# Recognition of a Porphyromonas DUF4298 protein by a helical minibinder

A lone tryptophan, with tyrosines and a methionine for neighbours, marked the binding site on the target, a DUF4298 domain-containing protein from Porphyromonas. The site was largely helical, and its partner was a minibinder of 92 residues.

Target sequence: MDAKTRERVERIRAMEECLVRCVEATAQLSAACKQWREALEDSRILEEYYHGGDWMEDYEADERGELPDDLLRGVLSEDAVYDYISDRQELAKELLRTALAALES

Starting binder sequence: STIQEQKQEKKARIAEIVQQMKGVGEQIRQVVAKLDELAAQLQKAGGEERARLLAEMAEYKAILDEVFGEDTRLMKELMIVRKQLAALLRAS

Folding the sequences together gives this model.
Amino acid sequence: MDAKTRERVERIRAMEECLVRCVEATAQLSAACKQWREALEDSRILEEYYHGGDWMEDYEADERGELPDDLLRGVLSEDAVYDYISDRQELAKELLRTALAALES
Amino acid sequence: STIQEQKQEKKARIAEIVQQMKGVGEQIRQVVAKLDELAAQLQKAGGEERARLLAEMAEYKAILDEVFGEDTRLMKELMIVRKQLAALLRAS
């Protein structure tokens, strides 16, 4: 095999590997987006609870000692729901920026 | 003002911030819709038309960044006010 053909073969192999990585990354993001979209219903329910007044009422009841001691209530911590919503928002912004970069190429 | 008045003031401020965040969400949707429209045109464009579309997209991306920043600011203010309310609840 001459030098020109060897260079062509090496380039083709590199581009094939590049294509495979791009296709795999796209497939993984598509599956993750489907999962995230399905979870948005729970996210909306949680956000309505957090912003709509019920969270604060339940928080106040906990502060008054009205809830059972053995109730799993991490959702009432000052930070838990906020941290999730904040992380969701920042990831959504990052996804939008990444999508725009893809559309511009 | 009384502790009960201060609690109600914080609850009202929380509701106001939540409404402002809904408005920011609508702004984001509008800017994204415009960017999506420009991106579709970009796929069919070349030369100076492509350069002009990219420049227009950059303008809307700057608006999007500004609106993203407002969302972050509102989220931070919301937590501050919620912590202030929690402190009032512990004091009463």

All structures and binding effects were computed rather than measured, and may be mistaken. Each variant was made from the best design so far, the incumbent, and compared with it. Every substitution was in the binder.

## Leucine 78 to asparagine

Leu78, on the binder's second helix, only grazed target His51. Relative to the incumbent, asparagine here made the predicted interaction neither stronger nor weaker, and it was not kept. Asn78 grazed the same histidine, suggesting a peripheral position that accepted either a polar or a nonpolar side chain.

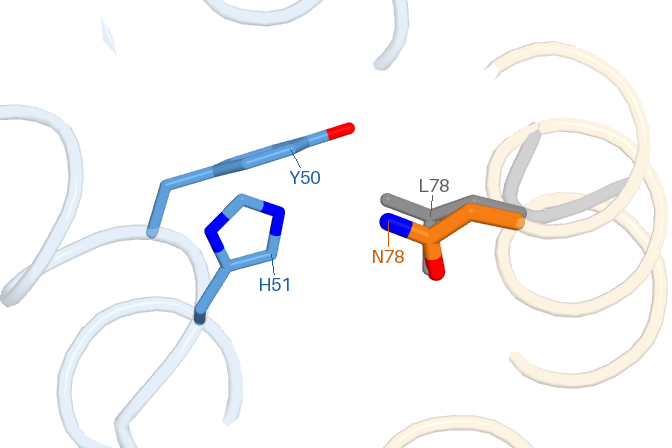
Leucine 78 (gray) to asparagine (orange), with target Tyr50 and His51 in blue. In every panel, a dashed line is a polar contact in that particular model; a bond that most other predictions lack is treated as absent in the text.

## Leucine 42 to alanine and arginine 90 to alanine

Leu42, on the first helix, brushed target Leu103 and Glu104, while Arg90, on the second, formed a salt bridge with target Glu78. With both shortened to alanine, the modelled grip loosened, and the incumbent stayed. The variant could not be placed reliably on the target. Loss of the charge pair was a plausible cause, but neither substitution was tested alone.

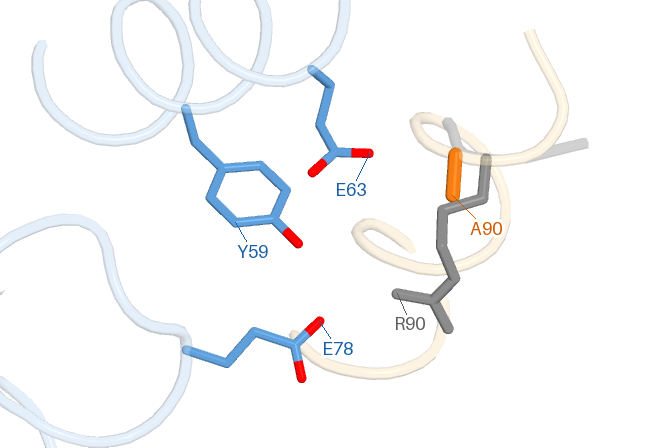
Arginine 90 to alanine, laid onto the earlier design's pose, with target Tyr59, Glu63 and Glu78.

## Methionine 79 to phenylalanine and leucine 89 to glutamine

On the second helix, Met79 rested against target Tyr82, and Leu89 against target Met56, Tyr59 and Glu60. Predicted affinity decreased following the two substitutions, and both were dropped. No dependable binding geometry emerged, though a polar amide may have been a poor replacement for leucine against methionine and an aromatic ring.

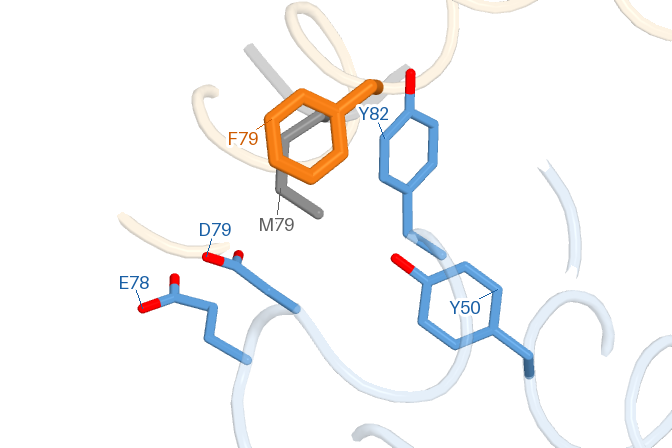
Methionine 79 to phenylalanine, with target Tyr50, Glu78, Asp79 and Tyr82.

## Arginine 82 to leucine, leucine 85 to lysine and alanine 86 to leucine

Late in the second helix, Arg82 lay against target Tyr50 and hydrogen-bonded to its side chain and backbone. Binder Leu85 met target Met56, and Ala86 met target Tyr59. In this variant the computed bond with the target was about as strong as in the incumbent, which was retained.

Leu82 kept the packing without the hydrogen bonds, Lys85 still met the methionine, and Leu86 reached target Trp55, Met56, Tyr59 and Glu78. Broader packing may have offset the lost polar contacts.

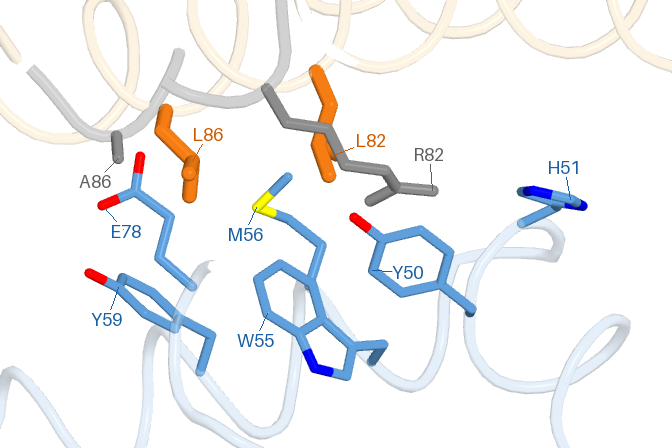
Arginine 82 to leucine and alanine 86 to leucine, with target Tyr50, His51, Trp55, Met56, Tyr59 and Glu78.

## Leucine 54 to glutamine, phenylalanine 68 to leucine and arginine 82 to leucine

Midway along the second helix, Phe68 packed against target Lys93, Leu96 and Arg97 and made a backbone hydrogen bond to the lysine. Binder Leu54 skimmed target Glu104, and Arg82 held target Tyr50. The variant was predicted to bind less tightly than the incumbent and was set aside. Its placement was uncertain, so contacts could not apportion the loss.

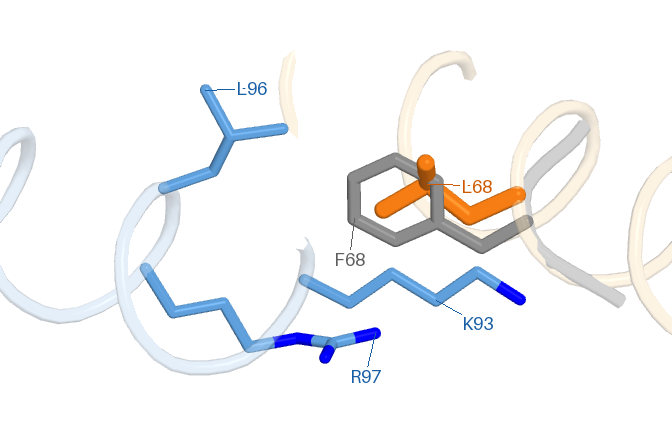
Phenylalanine 68 to leucine in the triple variant, with target Lys93, Leu96 and Arg97.

## Phenylalanine 68 to leucine

Here only Phe68 changed, giving up the ring that lay across target Lys93, Leu96 and Arg97. Relative to the incumbent, leucine made the predicted interaction weaker, and phenylalanine stayed. No trustworthy pose resulted, but hydrophobicity alone was apparently insufficient. A broad, flat ring probably covered the target's leucine and the hydrocarbon stems of its basic residues better.

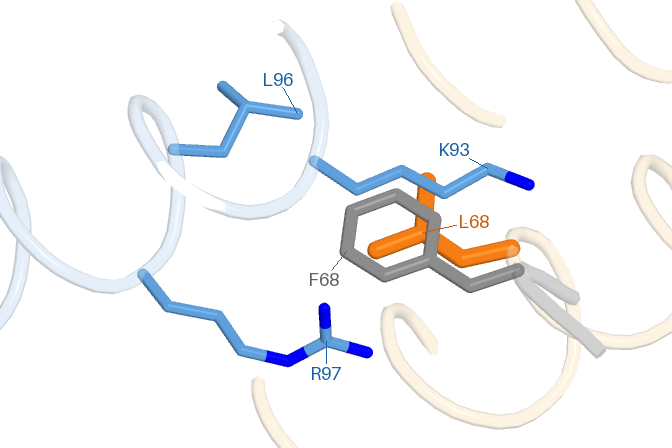
Phenylalanine 68 to leucine alone, with target Lys93, Leu96 and Arg97.

## Isoleucine 28 to lysine

Ile28, on the first helix, made only glancing contact with target Leu96. The predicted grip of the lysine variant loosened, and it was discarded. The model settled on no clear arrangement. A charge may have been unwelcome beside the target's leucine, or may have disturbed packing between the binder's own helices.

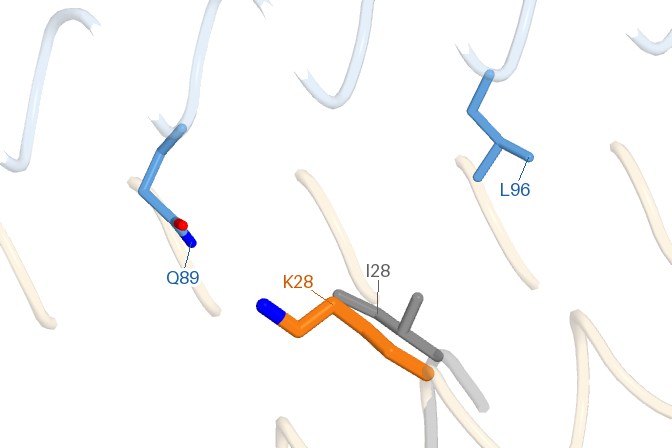
Isoleucine 28 to lysine, with target Gln89 and Leu96.

## Alanine 86 to tyrosine

Binder Ala86 offered just a methyl group to target Tyr59. Following its replacement by tyrosine, predicted affinity increased greatly, and this variant became the incumbent.

Tyr86 packed against target Trp55, Met56 and Glu78, and binder Met75 gained a backbone hydrogen bond to target Tyr82. As the only substitution, tyrosine could be credited with the gain. Its ring probably filled space beside the tryptophan that alanine had left empty, while its hydroxyl suited the partly polar surroundings.

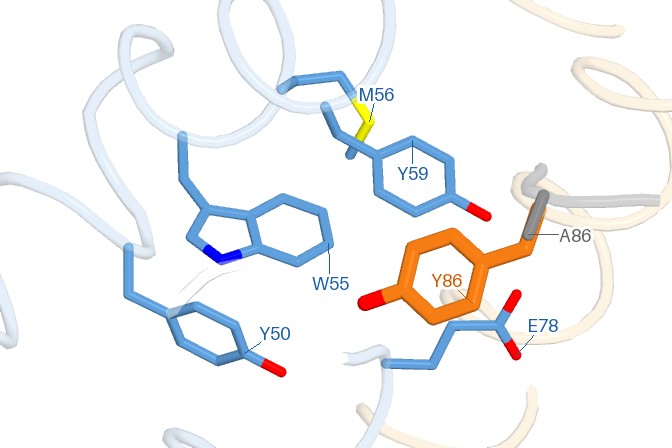
Alanine 86 to tyrosine, with target Tyr50, Trp55, Met56, Tyr59 and Glu78.

## Valine 32 to alanine and methionine 79 to glycine

Val32, on the first helix, leaned on target Leu96, and Met79 now touched target Asp79 and Tyr82. With both trimmed, the computed bond was stronger than in the incumbent, and the pair was carried forward.

Ala32 and Gly79 scarcely reached the target. Binder Arg82 shifted from target Tyr50 to a salt bridge with Asp79, a hydrogen bond to the Glu78 backbone and packing against Tyr82, while binder Tyr86 lost target Met56. Removing methionine may have made room for the arginine, but the contacts did not establish why the variant improved.

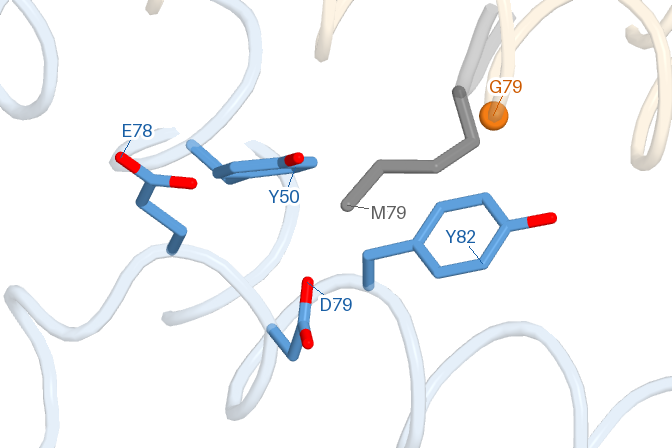
Methionine 79 to glycine, with target Tyr50, Glu78, Asp79 and Tyr82.

## Aspartate 65 to glutamate and glycine 79 to tryptophan

Asp65, on the second helix, paired with target Arg97, and Gly79 lay just within reach of target Tyr82. The variant was expected to bind about as tightly as the incumbent and was not adopted.

Glu65 preserved the salt bridge. Trp79 covered target Glu78, Asp79 and Tyr82, which binder Arg82 left for target Tyr50. One set of contacts seemed to have replaced another of similar worth.

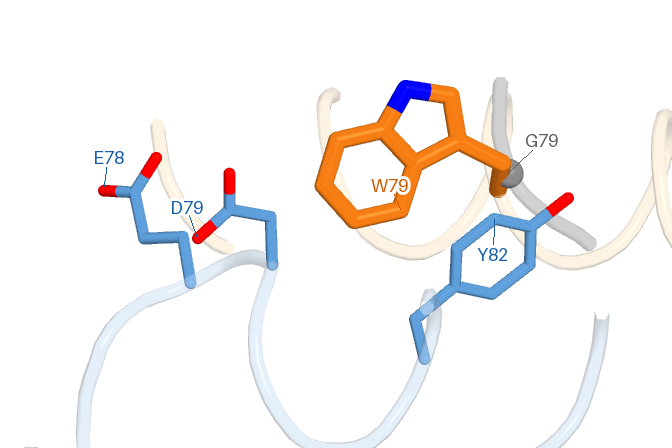
Glycine 79 to tryptophan, with target Glu78, Asp79 and Tyr82.

## Leucine 85 to glycine, tyrosine 86 to phenylalanine and leucine 89 to asparagine

In the incumbent, Tyr86 hydrogen-bonded to target Tyr50 and lay against Trp55 and Glu78. Both binder leucines touched target Met56, with Leu89 extending to Tyr59 and Glu60. Together the substitutions made the predicted interaction weaker, and none was kept.

Gly85 had no steady contact, and Asn89 only skimmed the surface. Phe86 still packed against the tryptophan but lacked the hydrogen bond. Reduced nonpolar coverage, the missing hydroxyl and glycine's tendency to destabilize helices could each have contributed.

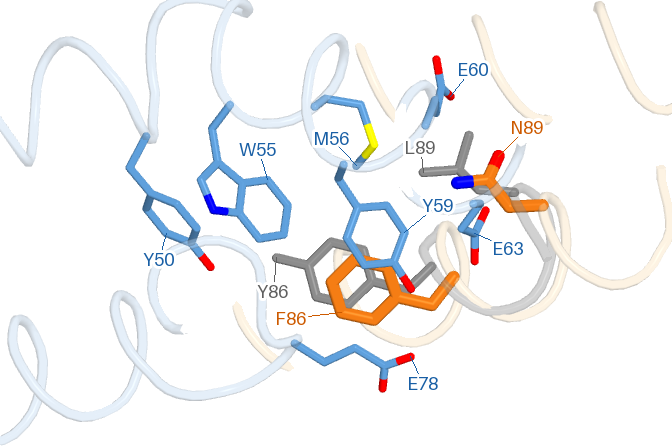
Tyrosine 86 to phenylalanine and leucine 89 to asparagine, with target Tyr50, Trp55, Met56, Tyr59 and Glu60.

## Leucine 35 to glycine, phenylalanine 68 to alanine and arginine 82 to glutamine

Leu35, on the first helix, met target Leu100. Binder Phe68 covered target Lys93, Leu96 and Arg97, and Arg82 engaged target Glu78, Asp79 and Tyr82. The modelled grip of this variant loosened sharply, leaving the incumbent in place.

Gly35 hardly reached its partner, Ala68 retained only target Lys93, and Gln82 turned to target Tyr50. Salt bridges from binder positions 82 and 83 disappeared. New packing by binder Ile28 and Leu64 apparently could not compensate for such widespread losses.

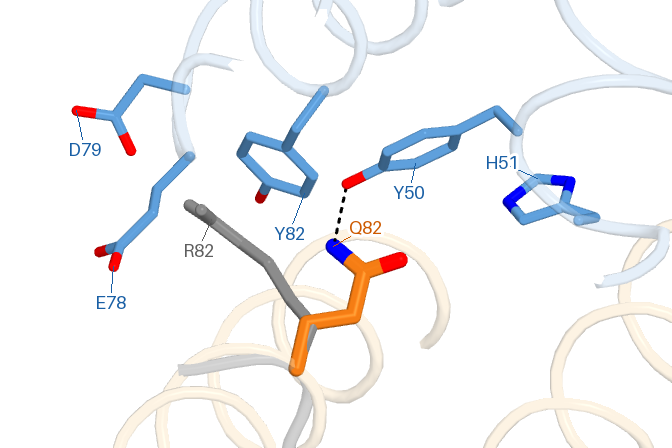
Arginine 82 to glutamine, with target Tyr50, His51, Glu78, Asp79 and Tyr82.

## Isoleucine 28 to threonine and phenylalanine 68 to arginine

Both binder residues bordered target Leu96, Ile28 lightly and Phe68 closely. Following these polar substitutions, predicted affinity decreased steeply, and the variant was dropped.

Thr28 remained marginal. Arg68 lost the leucine contact and brought its positive charge close to target Arg97, whose salt bridge with binder Asp65 disappeared. Repulsion and poorer packing were likely causes, although threonine's share was unknown.

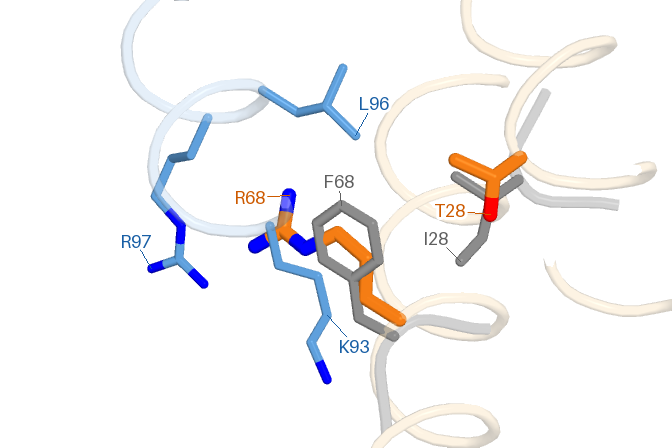
Phenylalanine 68 to arginine and isoleucine 28 to threonine, with target Lys93, Leu96 and Arg97.

## Aspartate 71 to asparagine, tyrosine 86 to phenylalanine and leucine 89 to valine

Asp71, on the second helix, formed a salt bridge with target Lys93 and a hydrogen bond with Gln89, despite the nearby negative charge of target Glu90. Binder Tyr86 bonded to target Tyr50, and Leu89 covered target Met56, Tyr59 and Glu60. The variant's computed bond with the target was weaker than the incumbent's, and it was not kept.

Asn71 made only a hydrogen bond to the lysine. Phe86 and Val89 both remained packed, pointing to the lost charge, the lost hydroxyl or both.

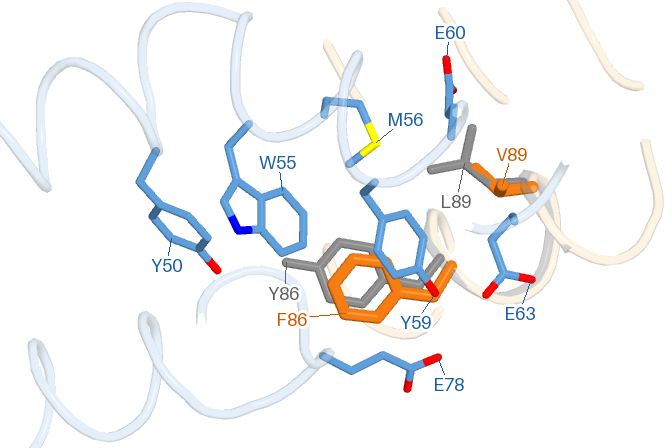
Tyrosine 86 to phenylalanine and leucine 89 to valine, with target Tyr50, Trp55, Met56, Tyr59, Glu60 and Glu63.

## Leucine 89 to valine

This variant shortened only Leu89, the partner of target Met56, Tyr59 and Glu60. It was predicted to bind about as tightly as the incumbent, which stayed.

Val89 exchanged target Met56 for Glu63, and binder Lys11 gained a salt bridge with target Glu60. A smaller nonpolar residue seemed sufficient, suggesting that the preceding variant's loss arose at position 71, position 86 or both.

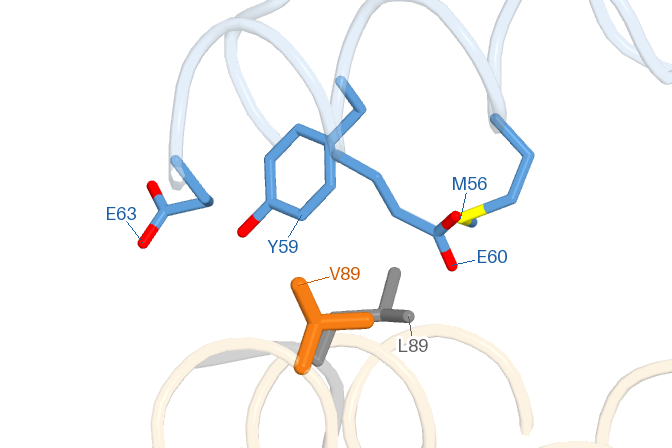
Leucine 89 to valine, with target Met56, Tyr59, Glu60 and Glu63.

## Phenylalanine 68 to glutamate and leucine 89 to lysine

Charges replaced binder Phe68, which lay against target Lys93, Leu96 and Arg97, and Leu89, which lay against target Met56, Tyr59 and Glu60. Relative to the incumbent, they made the predicted interaction far weaker, and both were rejected.

Glu68 formed a salt bridge with target Arg97, and Lys89 with target Glu60, but their packing against target Leu96 and Tyr59 was gone. The charge pairs probably could not repay the lost nonpolar contact and the cost of stripping water from charged groups.

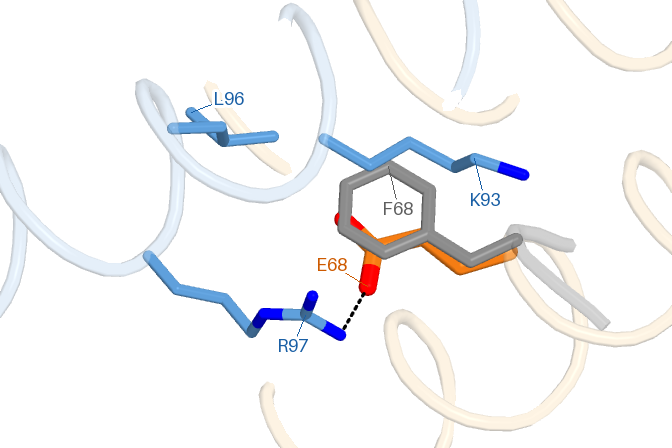
Phenylalanine 68 to glutamate, with target Lys93, Leu96 and Arg97.

## Phenylalanine 68 to aspartate and tyrosine 86 to leucine

These substitutions removed the binder's rings at Phe68, beside target Leu96, and Tyr86, beside target Trp55 and Tyr50. The modelled grip loosened greatly, and the incumbent stood.

Asp68 paired with target Arg97 but missed Leu96. Binder Leu86 touched target Trp55, Met56, Tyr59 and Glu78 without bonding to Tyr50. Neither substitution was isolated, but a salt bridge and aliphatic packing together seemed a poor exchange for the aromatic side chains.

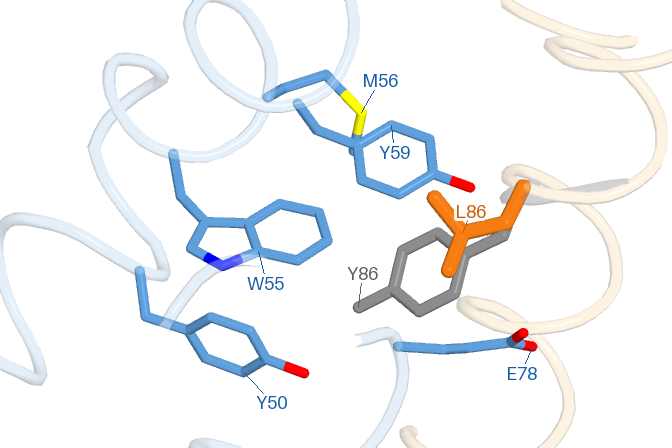
Tyrosine 86 to leucine, with target Tyr50, Trp55, Met56, Tyr59 and Glu78.

## Aspartate 36 to leucine, aspartate 65 to glutamate and leucine 89 to valine

Asp36, on the first helix, brushed target Leu103. Binder Asp65 paired with target Arg97, and Leu89 rested on target Met56, Tyr59 and Glu60. Predicted affinity increased over that of the incumbent, and all three substitutions were carried forward.

Leu36 still only brushed its neighbour, Glu65 kept the salt bridge, and Val89 met target Tyr59, Glu60 and Glu63. Binder Tyr86 added packing against target Met56 and Tyr59, while Arg82 returned to target Tyr50. Glu65 and Val89 had each appeared in a neutral variant, hinting at a benefit from removing the charge near target Leu103, but the contacts did not settle the cause.

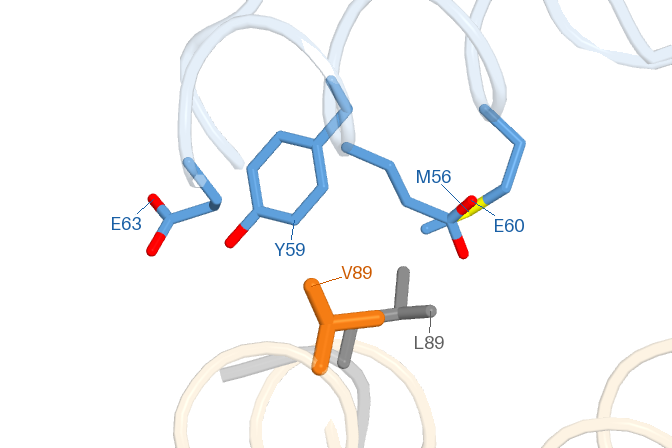
Leucine 89 to valine in the triple variant, with target Met56, Tyr59, Glu60 and Glu63.

## The resulting design

This last variant was the best overall, with predicted binding far stronger than at the start. It differed from the starting binder in carrying Ala32, Leu36, Glu65, Gly79, Tyr86 and Val89.

Final binder sequence: STIQEQKQEKKARIAEIVQQMKGVGEQIRQVAAKLLELAAQLQKAGGEERARLLAEMAEYKAILEEVFGEDTRLMKELGIVRKQLYALVRAS

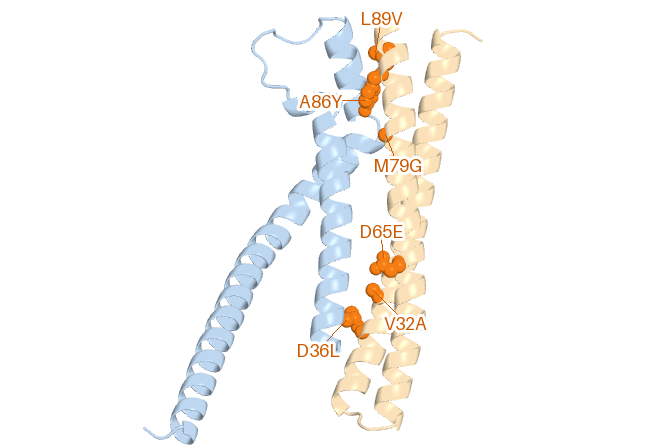
The whole final complex, with the target pale blue, the binder pale orange and the side chains that differ from the start as orange spheres.

## What the target wanted from a binder

The predictions favored two aromatic anchors on the binder's second helix: phenylalanine at 68, across target Lys93, Leu96 and Arg97, and tyrosine at 86, against target Trp55 and hydrogen-bonded to Tyr50. Single substitutions supported both preferences.

Around these anchors, the favored design placed nonpolar side chains at binder positions 35, 75, 85 and 89, where leucine and valine served about equally. Acidic residues at 65 and 71 faced target Arg97 and Lys93, and arginine at 90 faced target Glu78. Most of this support came from modelled contacts or combined substitutions and was less certain. Binder positions 78 and 79 appeared more permissive.

The predictions disfavored lysine at 28 and every variant that replaced Phe68, removed Tyr86 or made position 89 polar. In particular, they argued against trading nonpolar packing for salt bridges, even where the target offered a complementary charge.